# Reshaping a minibinder against a Bacteroidales discoidin domain-containing protein

The target, a discoidin domain-containing protein from Bacteroidales (possibly just one domain of it): MNKQYQYNGVTTLTDGLKGNGNYKTGRWIAFYRNDMDVTIDLQQPTEISSVAFTTCVEKGDWVFDARGFTVEVSDDGNNFTEVASEEYPAMKESDRNGLYEHKLTFTLVQARYVRVLVPSEKSIPQWHGGRGNSGFLFVDEVTIE

The starting 63-residue minibinder: GEFVPFEDGELFLTDNGNIFAVFDDDDDDSAFFAYLESFDPDDPEAAEEAVEEFLEFLEELRQ

Computed backbone of the complex, before any changes:
């Protein structure tokens, strides 16, 4: 099956992957040597209290979990205020491959713009054959509620 | 895994038998395009064939 056309750009990965099934949804966004830094325009002031995303981990592909998660909000798209932030430790060899769910909840706030910052792994841990190199970060669709 | 250079960047052949493409950034902002294809990681000829197929695919896109 020819799958190459479906994966142009950073916003698409195809169902043609033969690895673990986590890559096959076609909804993953990939980051390498950079972080996810996206701003979502809700189109109107909206009351929100949580942001969530999912990563997949496949250590044999050098695909590792996020190293952090920060949410900022804005009324005007220019002046942002942090409402939640969390740092994650580097993965251990005993950590499983598969899906990891990340969710931040915060005191209800009204915002139009939501900035989501998710750092990738920049130095694969020493227990891994890729040690010292950057890992890949694959993120599923961000959910704001 | 193993990095293999090509005209526009590098291919990363994973230990699981997948291929990621990492394209060079033109303007200091990082850009990443992952193209994933599978090969038998225990067969050295399979990896070479997969790389050749991917490079042929890229040439067709440029035509």
């Amino acid at each position: 099956m020819n799958k190459q056309y479906q994966y142009n750009g950073v916003t698409t990965l195809t169902d043609g992957l033969k690895g673990n099934g986590n890559y096959k949804t076609g909804r993953w966004i990939a980051f390498y040597r950079n972080d996810m830094d996206v701003t979502i325009d809700l189109q109107q002031p909206t009351e929100i209290s949580s942001v969530a995303f999912t990563t997949c981990v496949e250590k044999g592909d050098w695909v590792f979990d996020a190293r952090g998660f920060t949410v900022e909000v804005s009324d005007d798209g220019n002046n942002f205020t942090e409402v939640a932030s969390e740092e994650y430790p580097a993965m251990k060899e005993s950590d499983r491959n598969g899906l990891y769910e990340h969710k931040l909840t915060f005191t209800l706030v009204q915002a139009r713009y939501v900035r989501v910052l998710v750092p990738s792994e920049k130095s694969i841990p020493q227990w891994h054959g890729g040690r010292g190199n950057s890992g890949f970060l694959f993120v599923d669709e961000v959910t704001i509620e | 895994g193993e990095f293999v250079p090509f005209e526009d960047g590098e291919l990363f052949l994973t230990d699981n038998g997948n291929i990621f493409a990492v394209f060079d950034d033109d303007d200091d902002d990082s850009a990443f395009f992952a193209y994933l294809e599978s090969f038998d990681p225990d067969d050295p000829e399979a990896a070479e064939e997969a790389v050749e197929e991917f490079l042929e695919f890229l040439e067709e896109l440029r035509q």

The site combined an aromatic patch (target Y32, W62, F136 and F138) with acidic E58 and D61. The binder laid F3, F12, F20, V22 and F32 across the patch, while its T14, N16 and N18 hydrogen-bonded to target D61. Every structure and outcome here was computed; none was measured. Each variant was built on, and compared with, the best design so far, the incumbent.

## The aromatic patch and its rim

The first variant, F12K with F57W, was predicted to be harmful. Lysine still reached target W62 and F136, but probably covered those rings less well than phenylalanine. Binder position 57 lost its contact with target Y5, and the pose shifted.

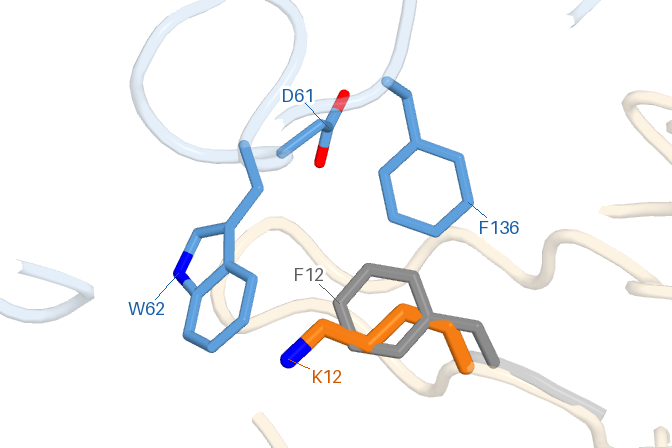
F12K beside target D61, W62 and F136, with the old side chain gray, the new one orange and target residues blue. Only one of the repeated predictions is pictured each time, with dashes for its possible hydrogen bonds; the text goes by what most predictions agree on, which may be fewer bonds.

F3S with F33K was predicted to diminish binding sharply. The binder could no longer be placed with confidence. Its F3 had rested against target Y32 and W62, while its F33 only grazed target V10. Losing the F3 ring was a plausible cause, though the new lysine may have contributed.

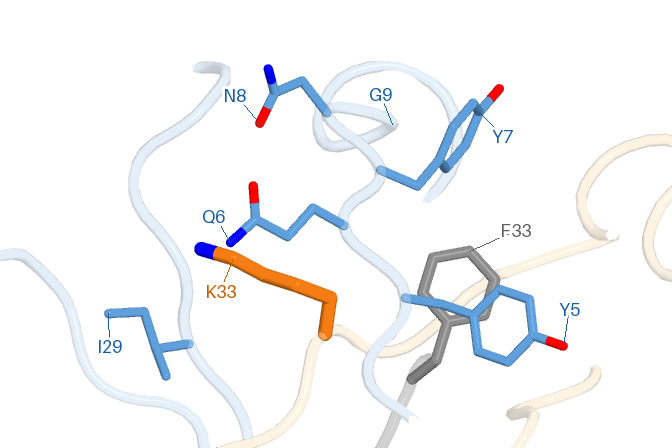
F33K with target Y5, Y7, N8 and G9.

Swapping in S30N and E37Q was predicted to be harmless, but no gain. Binder N30 made a backbone hydrogen bond to target N34, previously only brushed, and Q37 gave up a faint contact with target K3. The pose moved, parting binder F3 from target W62, and the incumbent stayed.

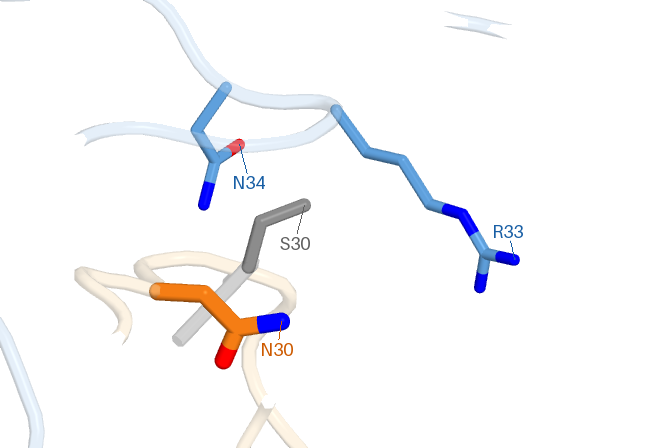
S30N with target R33 and N34.

G1P, D24Y and S30P together were predicted to diminish binding. Binder P1 settled against target W62, Y24 skimmed target Y32 and R33, and P30 met target R33 and N34. In the shifted pose, binder F33 moved onto target F136 as V22 and F32 left it, perhaps a poor trade.

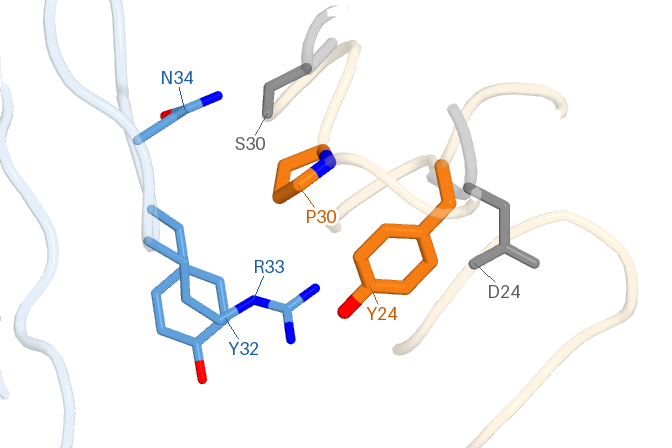
S30P and D24Y with target Y32, R33 and N34, the old binder laid onto the new pose.

The pair F20Y and Y35F was predicted to be very harmful, and yielded no reliable complex. Binder F20 had been nestled among target D61, V63, F136 and F138, where an added hydroxyl might not fit. Binder Y35 had only skirted target K3 and Q4, making position 20 the likelier culprit.

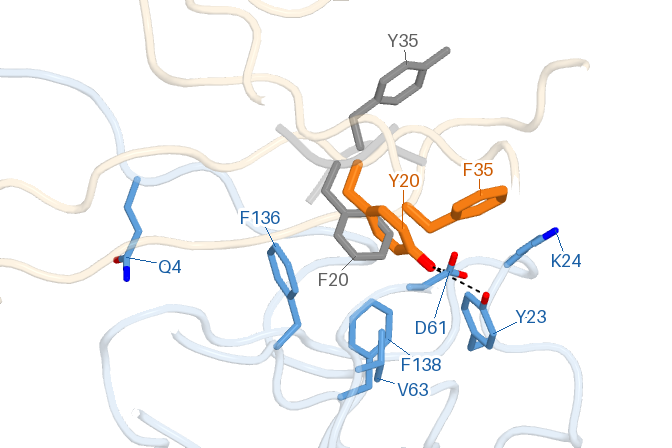
F20Y and Y35F with target Q4, Y23, D61, V63, F136 and F138.

## The D61 contacts and the fourth strand

T14S with F33V was predicted to boost binding. Serine kept threonine's hydrogen bond to target D61. Valine, unlike the peripheral phenylalanine, lay against target A30, Y32 and F136, while binder F32 withdrew from A30 and F136. In the new pose, binder D24 formed a salt bridge with target R33, and binder Y35 reached target Y23. A compact, strand-favoring valine may have seated the sheet better, although neither swap was tried alone. Both were carried forward in the new incumbent.

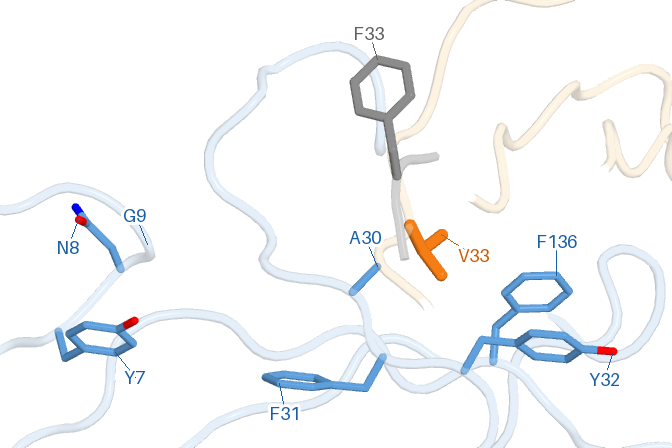
F33V with target A30, F31, Y32 and F136.

For N16L with S30P, the predicted effect was neutral. Leucine stayed against target G60 and D61 but could not make asparagine's hydrogen bonds to E58 and D61; binder S14 and N18 may have sufficed. Proline touched target N34 as serine had, and the salt bridge to target R33 disappeared. Neither swap was kept.

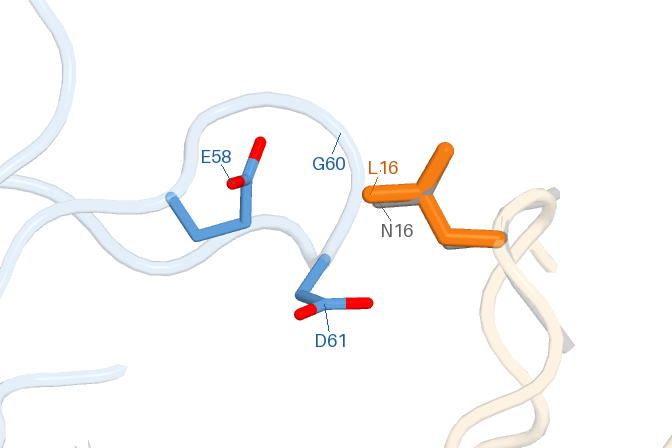
N16L with target E58, G60 and D61.

Combining F3K and V33A was predicted to diminish binding greatly. Lysine lost target W62 and scarcely reached Y32. Alanine kept target F136 and made a main-chain hydrogen bond with A30, but lost Y32. Both swaps removed nonpolar surface from the aromatic patch, which probably explains the result.

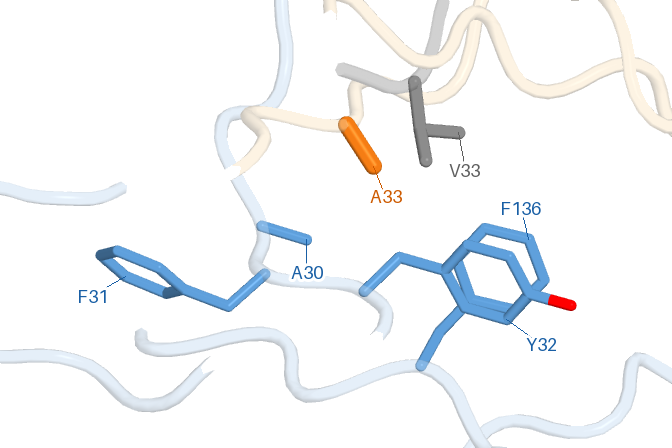
V33A with target A30, F31, Y32 and F136.

D29Y with S30R was predicted to do major harm. The binder slid, taking its Y29 from near target R33 to G9 and leaving its R30 without a steady partner. Binder V33 lost target A30 and F136, and the salt bridge broke. New contacts between binder I19 and target L13 apparently did not compensate.

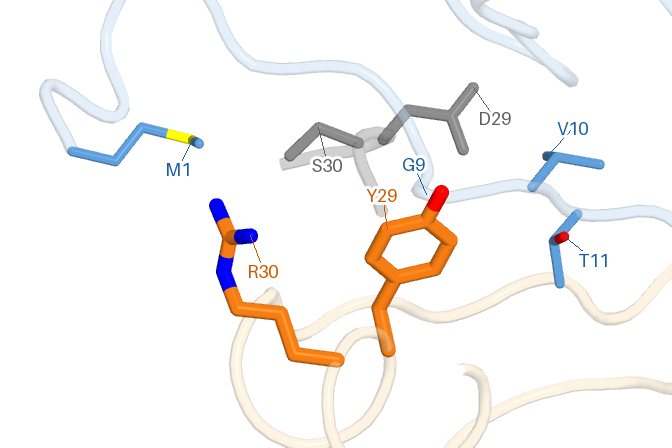
D29Y and S30R with target M1, G9, V10 and T11, the old binder laid onto the new pose.

## The binder's loops and central rings

N16Y with S38D was predicted to be severely harmful, leaving the binder's position uncertain. Binder N16 had hydrogen-bonded to target E58 and D61, while S38 had no lasting contact. Since leucine had been tolerated at 16, lost hydrogen bonds seemed an insufficient explanation; tyrosine's bulk or aspartate's charge may have mattered.

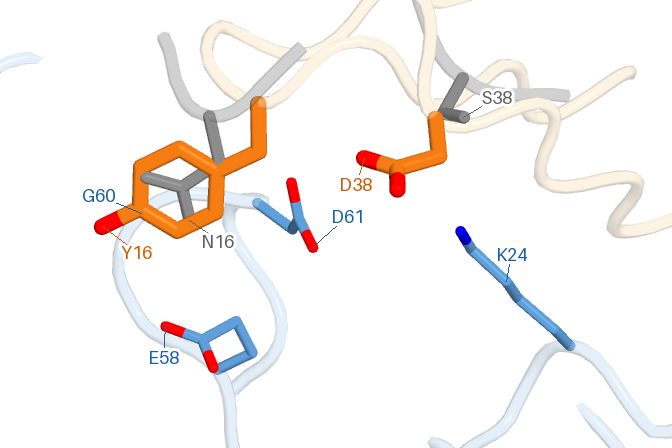
N16Y and S38D with target K24, E58, G60 and D61.

A large drop in binding was predicted for F3H with D29L. No dependable pose emerged. Binder D29 had only fringed target R33, so suspicion fell on position 3, where the smaller, more polar histidine may have been a poor partner for target Y32 and W62.

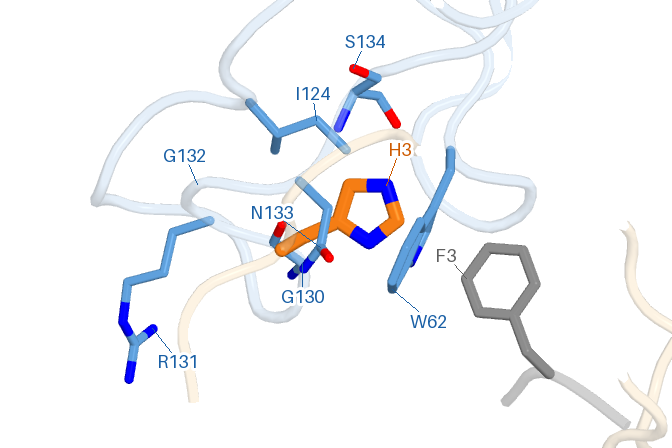
F3H with target W62, G130, R131 and N133, the variant laid onto the earlier design's pose.

The triple swap F12V, F20Y and S30N was predicted to be highly harmful. The complex became uncertain. Binder F12 had covered target D61, W62 and F136, and binder F20 by now also touched target Y23. S30N had been tolerated earlier, pointing toward the altered rings.

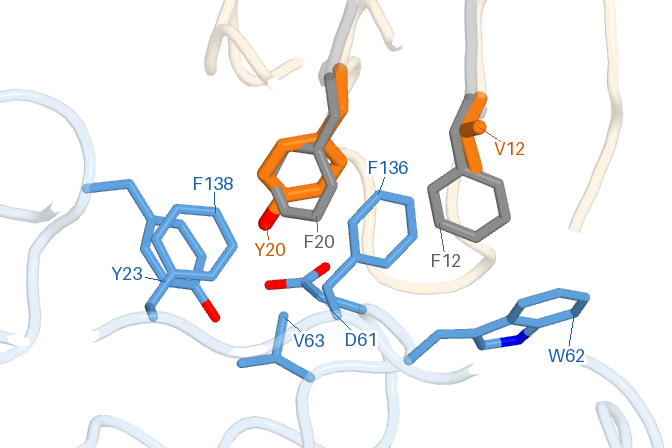
F20Y and F12V with target Y23, D61, W62, V63, F136 and F138, the variant laid onto the earlier design's pose.

F20L, D29E and V33E were predicted to diminish binding drastically. Again there was no credible placement. Leucine may have underfilled the space by target V63, F136 and F138, while glutamate at 33 put a charge where valine had met target A30, Y32 and F136.

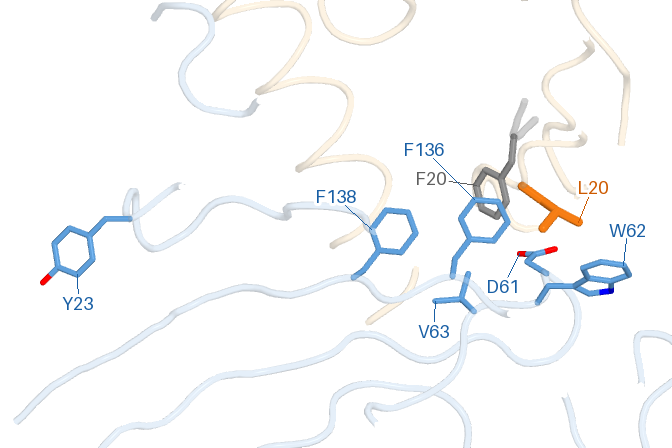
F20L with target Y23, D61, V63, F136 and F138.

Pairing F12S with A31G was predicted to be very harmful, with no trustworthy pose. Serine could hardly replace a ring against target W62 and F136. Binder A31 had only lightly touched target Y32, R33 and N34, but glycine may have loosened its strand.

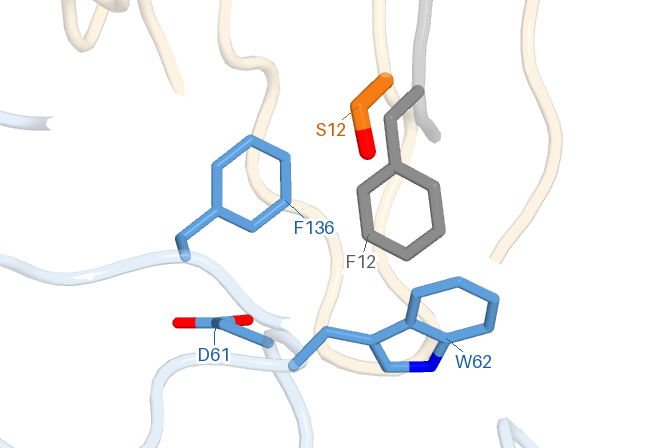
F12S with target D61, W62 and F136.

## The R33 loop and the Y23 flank

D24Y, S30P and F32L together were predicted to boost binding substantially. Binder Y24 replaced the salt bridge by lying against target R33, an arrangement that can allow cation–π attraction. Binder P30 met target Y32 and R33 and made a backbone hydrogen bond to N34. Binder L32, like the phenylalanine before it, had no steady target contact. Elsewhere, binder F3 gained target F136, and V33 gained target F31.

D24Y and S30P had fared badly alongside G1P, so their value may have depended on S14, V33 or L32, or on omitting P1. All three swaps were carried forward as the new incumbent.

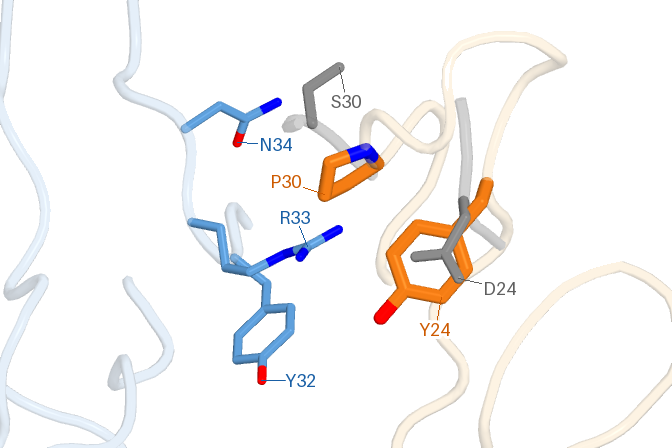
S30P and D24Y with target Y32, R33 and N34, the old binder laid onto the new pose.

L11F, N16L and Y35P were jointly predicted to be harmful. Binder position 11 stayed off the target, and L16 lost target D61 while touching E58 and G60. Proline kept target Y23 but exchanged K24 for T14. Lacking a backbone NH, it may also have disturbed the binder's fourth strand.

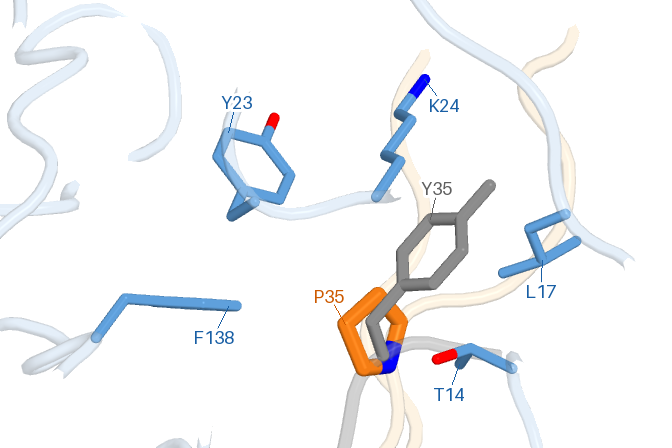
Y35P with target T14, L17, Y23, K24 and F138.

F20G with Y35M was predicted to diminish binding steeply. Glycine made no stable contact, and the pose shifted so that methionine left target Y23 and K24 for the spot binder F20 had filled, against target D61, V63, F136 and F138. A flexible chain seemed a poor substitute for that ring.

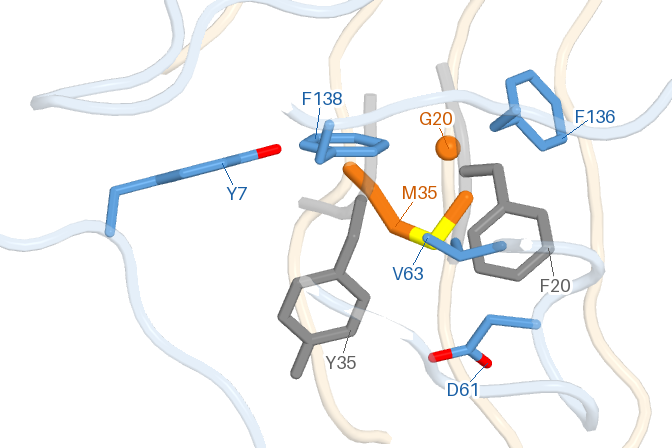
Y35M and F20G with target D61, V63, F136 and F138, the old binder laid onto the new pose.

## What this target wants

The best design carried T14S, D24Y, S30P, F32L and F33V. It had a confidently modelled interface and was predicted to bind far better than the start.

Its sequence: GEFVPFEDGELFLSDNGNIFAVFYDDDDDPALVAYLESFDPDDPEAAEEAVEEFLEFLEELRQ

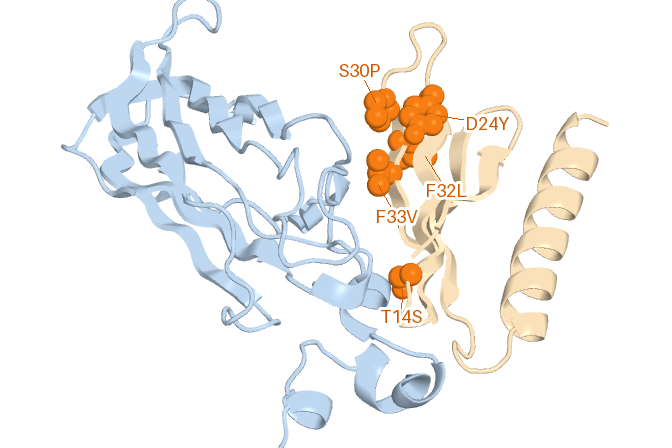
The final complex, target pale blue and binder pale orange, with side chains that differ from the start as orange spheres.

The predictions favored phenylalanine at binder positions 3 and 12, against target W62 and F136, and at 20, against target V63, F136 and F138. Every variant that replaced one of these rings fared worse, although each carried other swaps too. Beside them, compact hydrophobic valines at binder 22 and 33 suited target Y32 and F136.

Around that core, the predictions favored small hydrogen-bond donors facing target D61 (binder S14, N16 and N18), with some latitude at 16. Binder Y24 and P30 suited the target's R33 loop when combined with S14, L32 and V33, and binder Y35 covered target Y23 and K24. The models argued against shrinking the central rings or making them more polar, and against charge at binder 33. More tentatively, they disfavored tyrosine at binder 16, arginine at 30, and glycine or proline in the fourth strand.